Target, mannose-6-phosphate isomerase from Archaea: MKTNAQNAGNGPKAKRARHSKKHPEPKTDVRPWGKFEEYATNRKVTVKIITVKKGGVLSLQSHKNREEHWVCLDNGLTAIIGNRKIPLRKGQLVIVPKGAKHRMIAKREARFLEISLGHFDENDIVRYEDRYGRAK

Starting nanobody, numbered sequentially along its chain: QVQLQESGGGLVQAGGSLRLSCAASGSISSMIFLGWYRQAPGKLRELVAAIIIGDKIIYADSVKGRFTISRDNAKNTVYLQMNSLKAEDTAVYYCNAMDVENDRLQHYWGQGTQVTVSS

All structures and binding effects described here were predicted by computation, not measured in a laboratory.

The p.Leu105Lys swap in the binder's CDR3 was predicted to be strongly deleterious. Leu105 had packed against target His69 and Ile115, whereas the lysine variant could not be placed on the target with confidence. Burying a charge at this partly hydrophobic site was probably costly. The starting design remained the baseline.

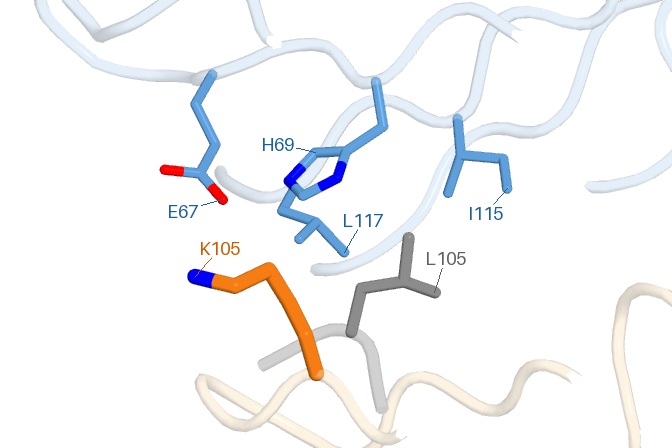
p.Leu105Lys laid onto the earlier pose near target His69 and Ile115, with the old side chain gray, the new one orange and target residues blue. Each close-up shows one of several predicted models, with close polar atoms joined by dashes; the description keeps to bonds found in a majority of the models.

Also in CDR3, p.Asp103Ala was predicted to be neutral and was not kept. Asp103 had formed a salt bridge with target Lys44, while alanine only grazed target Leu117. The pose shifted, bringing binder Ile32 against target Val45 and letting binder His107 hydrogen-bond to target His69. Either the salt bridge contributed little or these gains offset its loss.

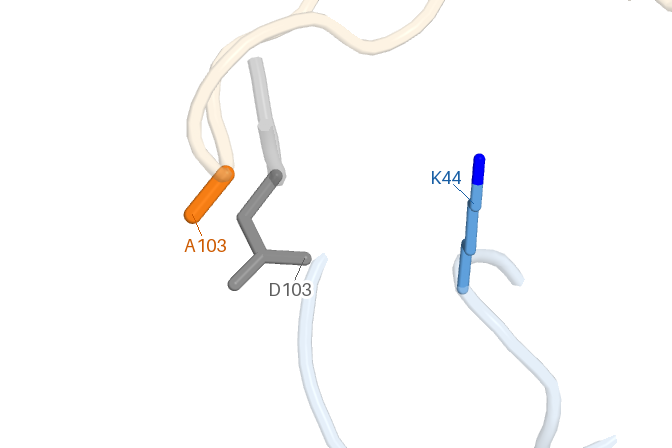
p.Asp103Ala beside target Lys44.

The CDR2 variant p.Asp55Asn ranked about level with the baseline, which stayed in place. Aspartate had packed against and hydrogen-bonded to target His23, but its uncharged counterpart found no stable partner. As the binder shifted, it gained contacts with target Val45, His69 and Leu117 and lost packing on Lys90 and Val71. The bond to His23 appeared dispensable.

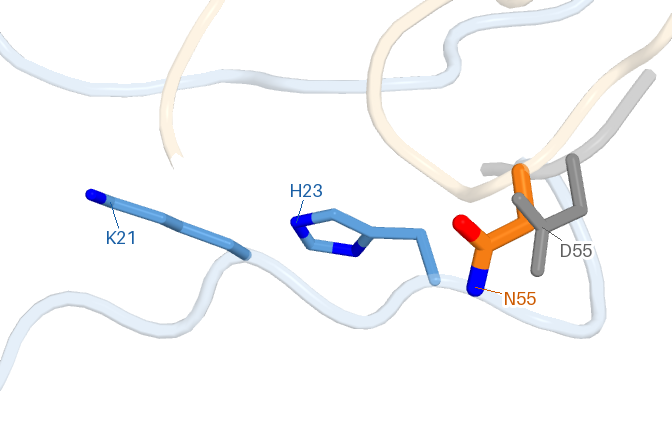
p.Asp55Asn near target Lys21 and His23.

Combining swaps in p.Asp55Asn/p.Val100Ala was predicted to be tolerated, without a gain worth carrying forward. Asn55 again lost target His23. In CDR3, Val100 had rested on target Val45 and Leu117, which the smaller alanine scarcely reached. Binder Met98 moved from target Val71 to Ile115, and binder Leu105 and His107 gained contacts, perhaps compensating for the lost packing.

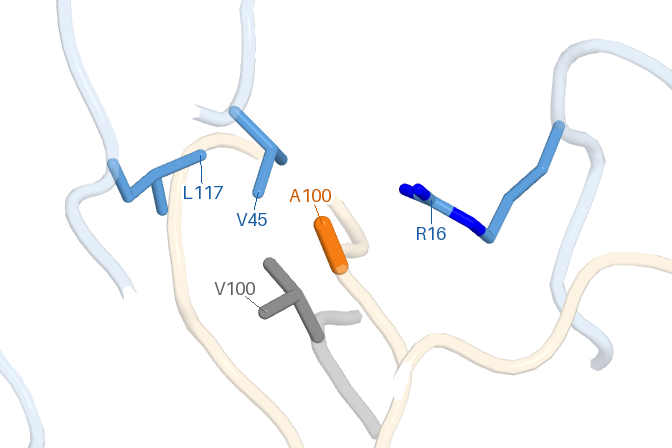
p.Val100Ala near target Val45 and Leu117.

For p.Ile53Leu in CDR2, affinity was expected to be essentially unchanged, and isoleucine was retained. Both isomers packed on target Val47 despite a shift in pose, suggesting that this hydrophobic contact accepted either branching pattern.

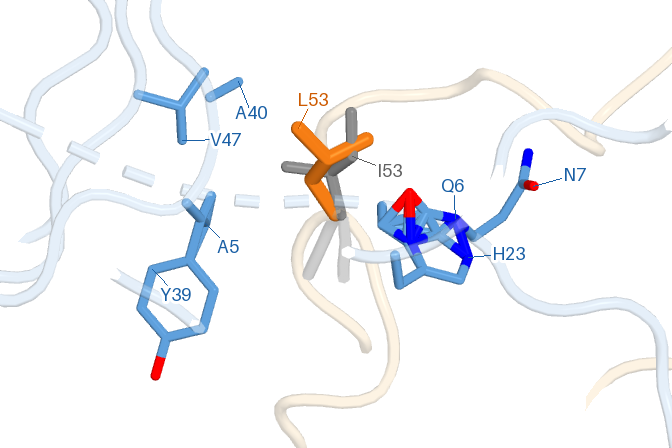
p.Ile53Leu with target Tyr39 and Val47 among its neighbors.

The p.Leu105Ile variant was predicted to be neutral and was set aside. Isoleucine preserved the packing on target His69 and Ile115 and also reached Leu117. In the shifted pose, binder Ile32 and His107 gained contacts while Met98 left target Val71. Unlike lysine, isoleucine kept the position nonpolar, which probably explained its acceptance.

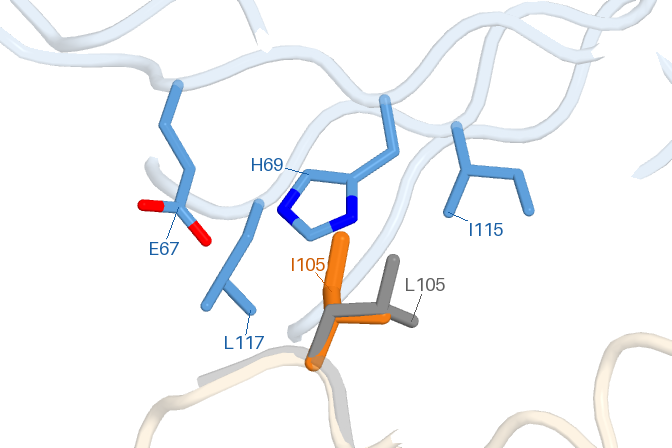
p.Leu105Ile near target His69, Ile115 and Leu117, with the old binder laid onto the new pose.

In CDR3, p.Asp99Ile was predicted to stabilize the complex and became the baseline. Neither residue made a steady contact with the target, so the contacts did not explain the gain. The pose shifted, and an indirect effect on the loop's conformation was one possibility.

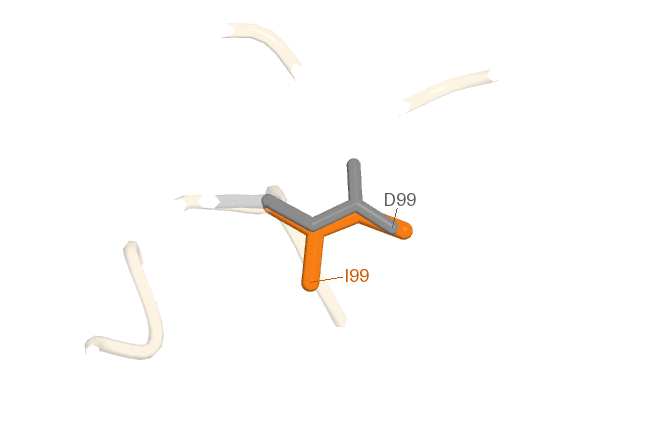
p.Asp99Ile, with no target residue close enough to be drawn.

The double swap p.Lys56Leu/p.Val100Ile was expected to enhance affinity further, and both changes were carried forward. In CDR2, Lys56 had packed on target Ile49, whereas leucine lay against target Arg111. Val100 had touched target Val45 and Leu117, and in the shifted pose isoleucine kept only Val45. Lys56 had sat near the like charge of Arg111 in the starting design, so relief of repulsion was plausible, but neither swap was tested alone.

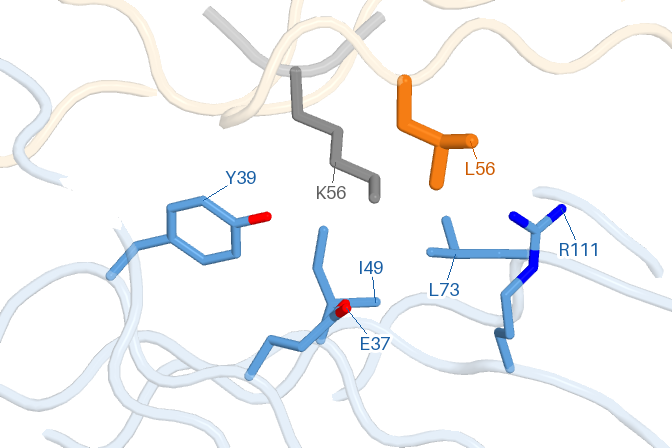
p.Lys56Leu near target Ile49 and Arg111.

With p.Ile52Val in CDR2, the design ranked better and replaced the baseline. Ile52 had packed on target Leu73 and Leu113, and valine, one methyl group smaller, retained only Leu113. Losing a contact did not itself explain the improvement, although the smaller side chain may have fitted this hydrophobic patch with less crowding.

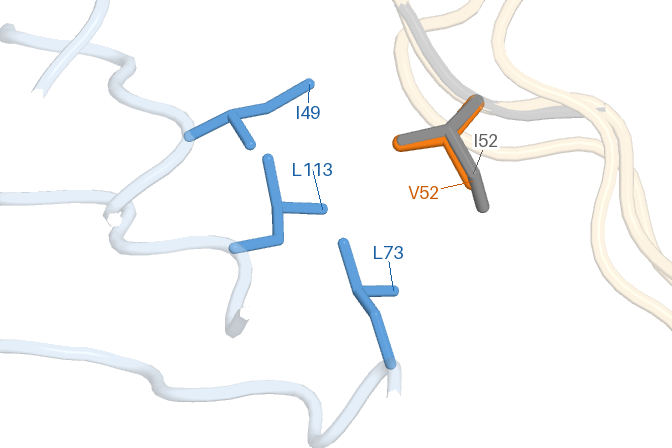
p.Ile52Val near target Leu73 and Leu113, with the old binder laid onto the new pose.

The p.Ile100Leu swap was predicted to destabilize the complex severely, and Ile100 was kept. Isoleucine had packed on target Val45, whereas leucine met Leu117 and the binder adopted a different pose. Because alanine had been tolerated here in an earlier double variant, lost packing alone seemed an insufficient cause. Leucine, which branches farther from the backbone than valine or isoleucine, may have been the wrong shape.

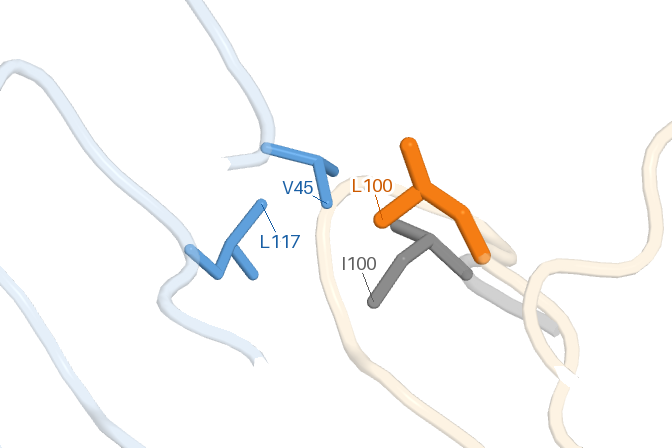
p.Ile100Leu near target Val45 and Leu117, with the old binder laid onto the new pose.

The variant p.Asp103Ser/p.Leu105Ile ranked far worse and was discarded. Asp103 had packed on target Lys44 and Val45 and formed the salt bridge, while serine just brushed target Leu117. In a different pose, Ile105 kept target His69, exchanged Ile115 for Leu117 and made a backbone hydrogen bond to Glu67. Ile105 had been neutral in the starting design, but serine was never tested alone, so the cause could have been either swap or their combination on this baseline.

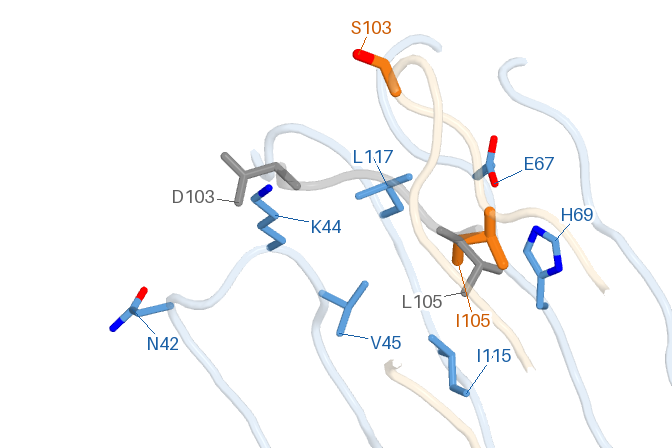
p.Asp103Ser/p.Leu105Ile near target Lys44, Glu67, His69, Ile115 and Leu117.

For p.Phe33Val/p.Leu56Phe, affinity was expected to fall sharply, and neither swap was retained. Phe33 in CDR1 had packed on target Val71 and Leu113, whereas valine made only marginal contact with Leu113. Phe56 kept target Arg111 and added Leu73. The pose shifted, costing binder Tyr37 its hydrogen bond to the backbone of target Gly91 and binder Ile53 its packing on target Ile49. A gap left by the ring at 33 or added bulk at 56 could have been responsible.

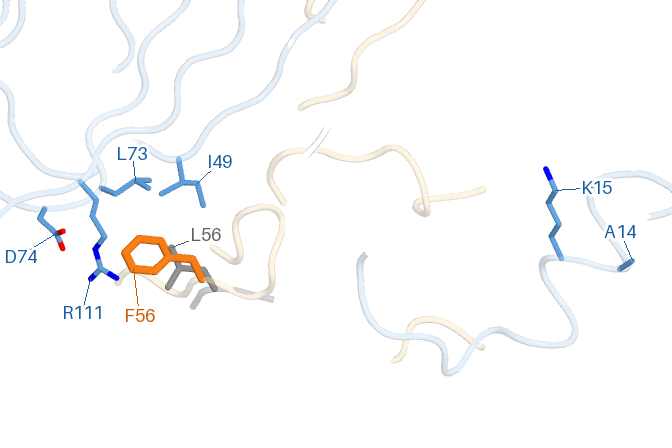
p.Leu56Phe near target Leu73 and Arg111.

In CDR1, p.Ser30Gly was predicted to be neutral and left the baseline unchanged. Neither residue engaged the target steadily, consistent with a position that contributed little to the interface.

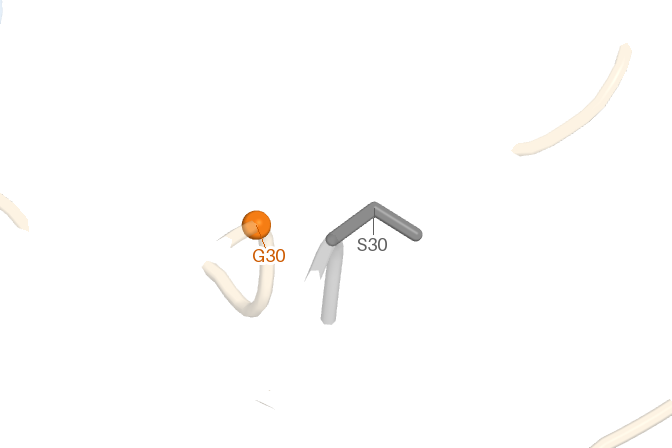
p.Ser30Gly, with no target residue near enough to be shown.

The p.Phe33Trp swap was predicted to be tolerated but offered no advantage, so it was not adopted. The larger ring kept target Val71 and, with a shift in pose, traded Leu113 for Leu73 and Gly91. This nonpolar surface apparently accommodated either aromatic side chain.

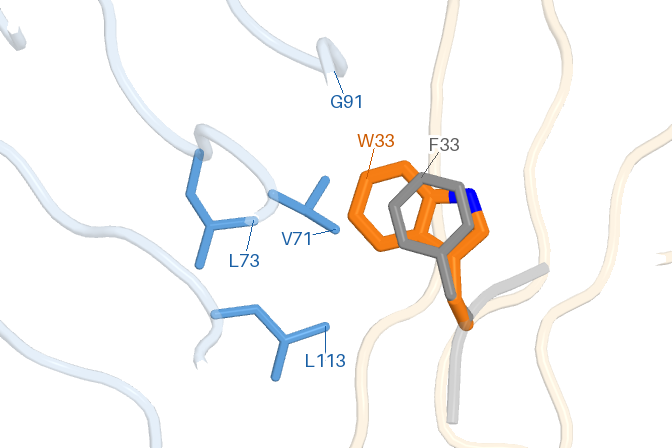
p.Phe33Trp among target Val71, Leu73, Gly91 and Leu113.

At the same position, p.Phe33Glu was predicted to be highly damaging and was dropped. Glutamate lost target Leu113 and hardly met Val71. Binder Ile32 gained packing on target Val47 and Leu113 as the pose shifted, without rescuing the variant. Replacing a ring with a carboxylate probably both removed hydrophobic packing and stranded a charge on a nonpolar surface.

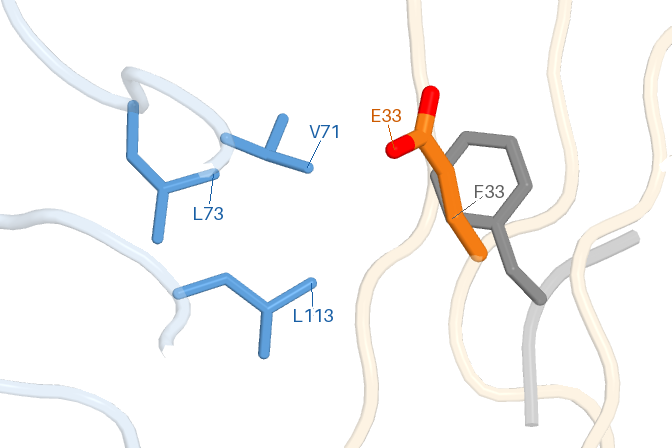
p.Phe33Glu near target Val71, Leu73 and Leu113.

The p.Asp103Val variant ranked about the same as the baseline and was not carried forward. Valine gave up the salt bridge and target Val45 but packed on Lys44 and Leu117. After a shift in pose, binder Leu56 reached target Ile49, and binder Ile100 reached target Ile115 and Leu117. As with alanine, added packing may have made up for the missing charge pair.

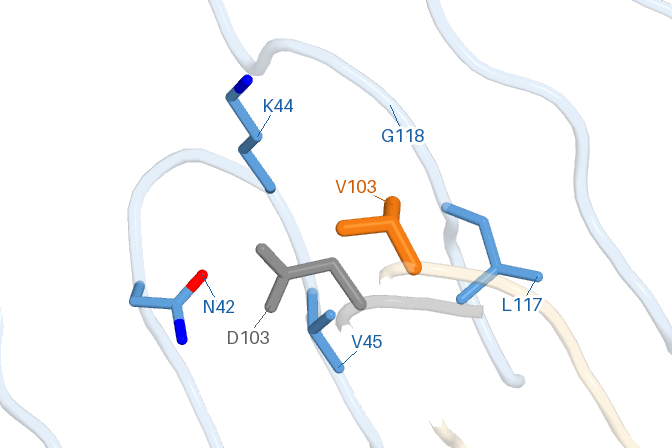
p.Asp103Val near target Lys44, Val45 and Leu117.

The pair p.Ile32Phe/p.Asp55Asn was expected to reduce affinity and was rejected. Ile32 in CDR1 had packed on target Ile115, and phenylalanine added Leu113 in a shifted pose. Asp55 had by then only grazed target Arg16 and His23, and asparagine made no lasting contact. The earlier neutrality of Asn55 pointed toward the bulkier ring as the cause, although that swap was not isolated and the baseline had since changed.

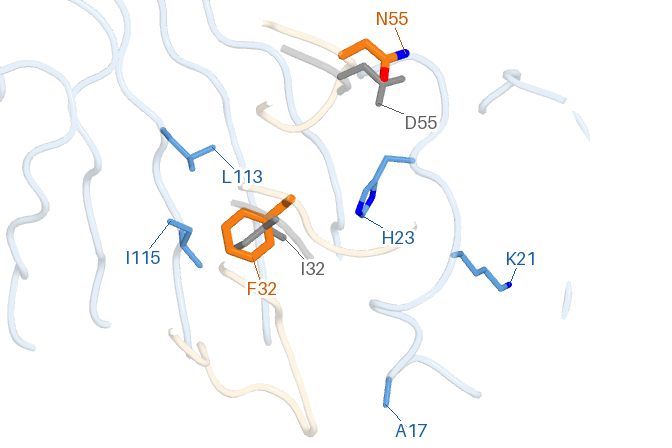
p.Ile32Phe/p.Asp55Asn near target His23, Leu113 and Ile115.

Together, p.Phe33Trp/p.Asp103Val were predicted to be neutral, as each had been alone, and the baseline stood. Trp33 again packed on target Val71, Leu73 and Gly91, and Val103 on Lys44 and Leu117 without a salt bridge. The shifted binder gained packing on target Leu93, Ile115 and Leu117, while its Ile53 left target Ile49 and its Met98 left target Val71. These exchanges seemed to balance out.

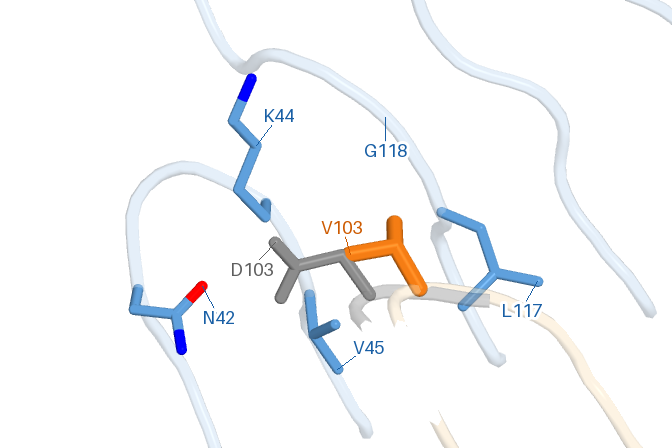
p.Asp103Val beside target Lys44, Val45 and Leu117 in the double variant.

The best design overall carried p.Ile52Val/p.Lys56Leu/p.Asp99Ile/p.Val100Ile, ranked far better than the start and had a confidently predicted interface.

Final sequence: QVQLQESGGGLVQAGGSLRLSCAASGSISSMIFLGWYRQAPGKLRELVAAIVIGDLIIYADSVKGRFTISRDNAKNTVYLQMNSLKAEDTAVYYCNAMIIENDRLQHYWGQGTQVTVSS

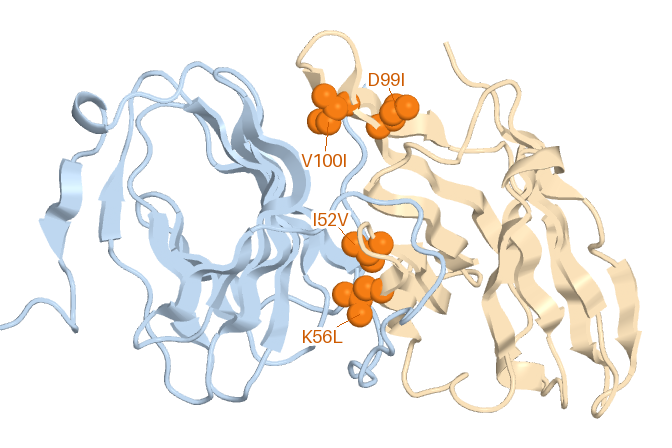
The whole final complex, with the target pale blue, the binder pale orange and the side chains that differ from the start shown as orange spheres.

Overall, the predictions favored a binder that covered the target's largely hydrophobic strands with well-fitted nonpolar side chains. They favored an aromatic residue at binder position 33 over target Val71, and an aliphatic one at 105 against target His69 and Ile115. Valine was preferred at 52 on target Leu113, and isoleucine at 99 despite its lack of direct contact. Leu56 by target Arg111 and Ile100 on target Val45 were advantageous as a pair. Binder Ile32, Ile53, Ile58, Met98 and His107 extended the packing, while Tyr37, Leu47 and Tyr59 held the target around Lys90 and Gly91, partly through backbone hydrogen bonds. The salt bridge from binder Asp103 to target Lys44 and the hydrogen bond from binder Asp55 to target His23 appeared replaceable.

The predictions argued against glutamate at 33, lysine at 105 and leucine at 100, and against the pairs Ser103/Ile105, Val33/Phe56 and Phe32/Asn55. Additional contacts alone did not reliably improve a design; shape and polarity suited to each site seemed to matter more.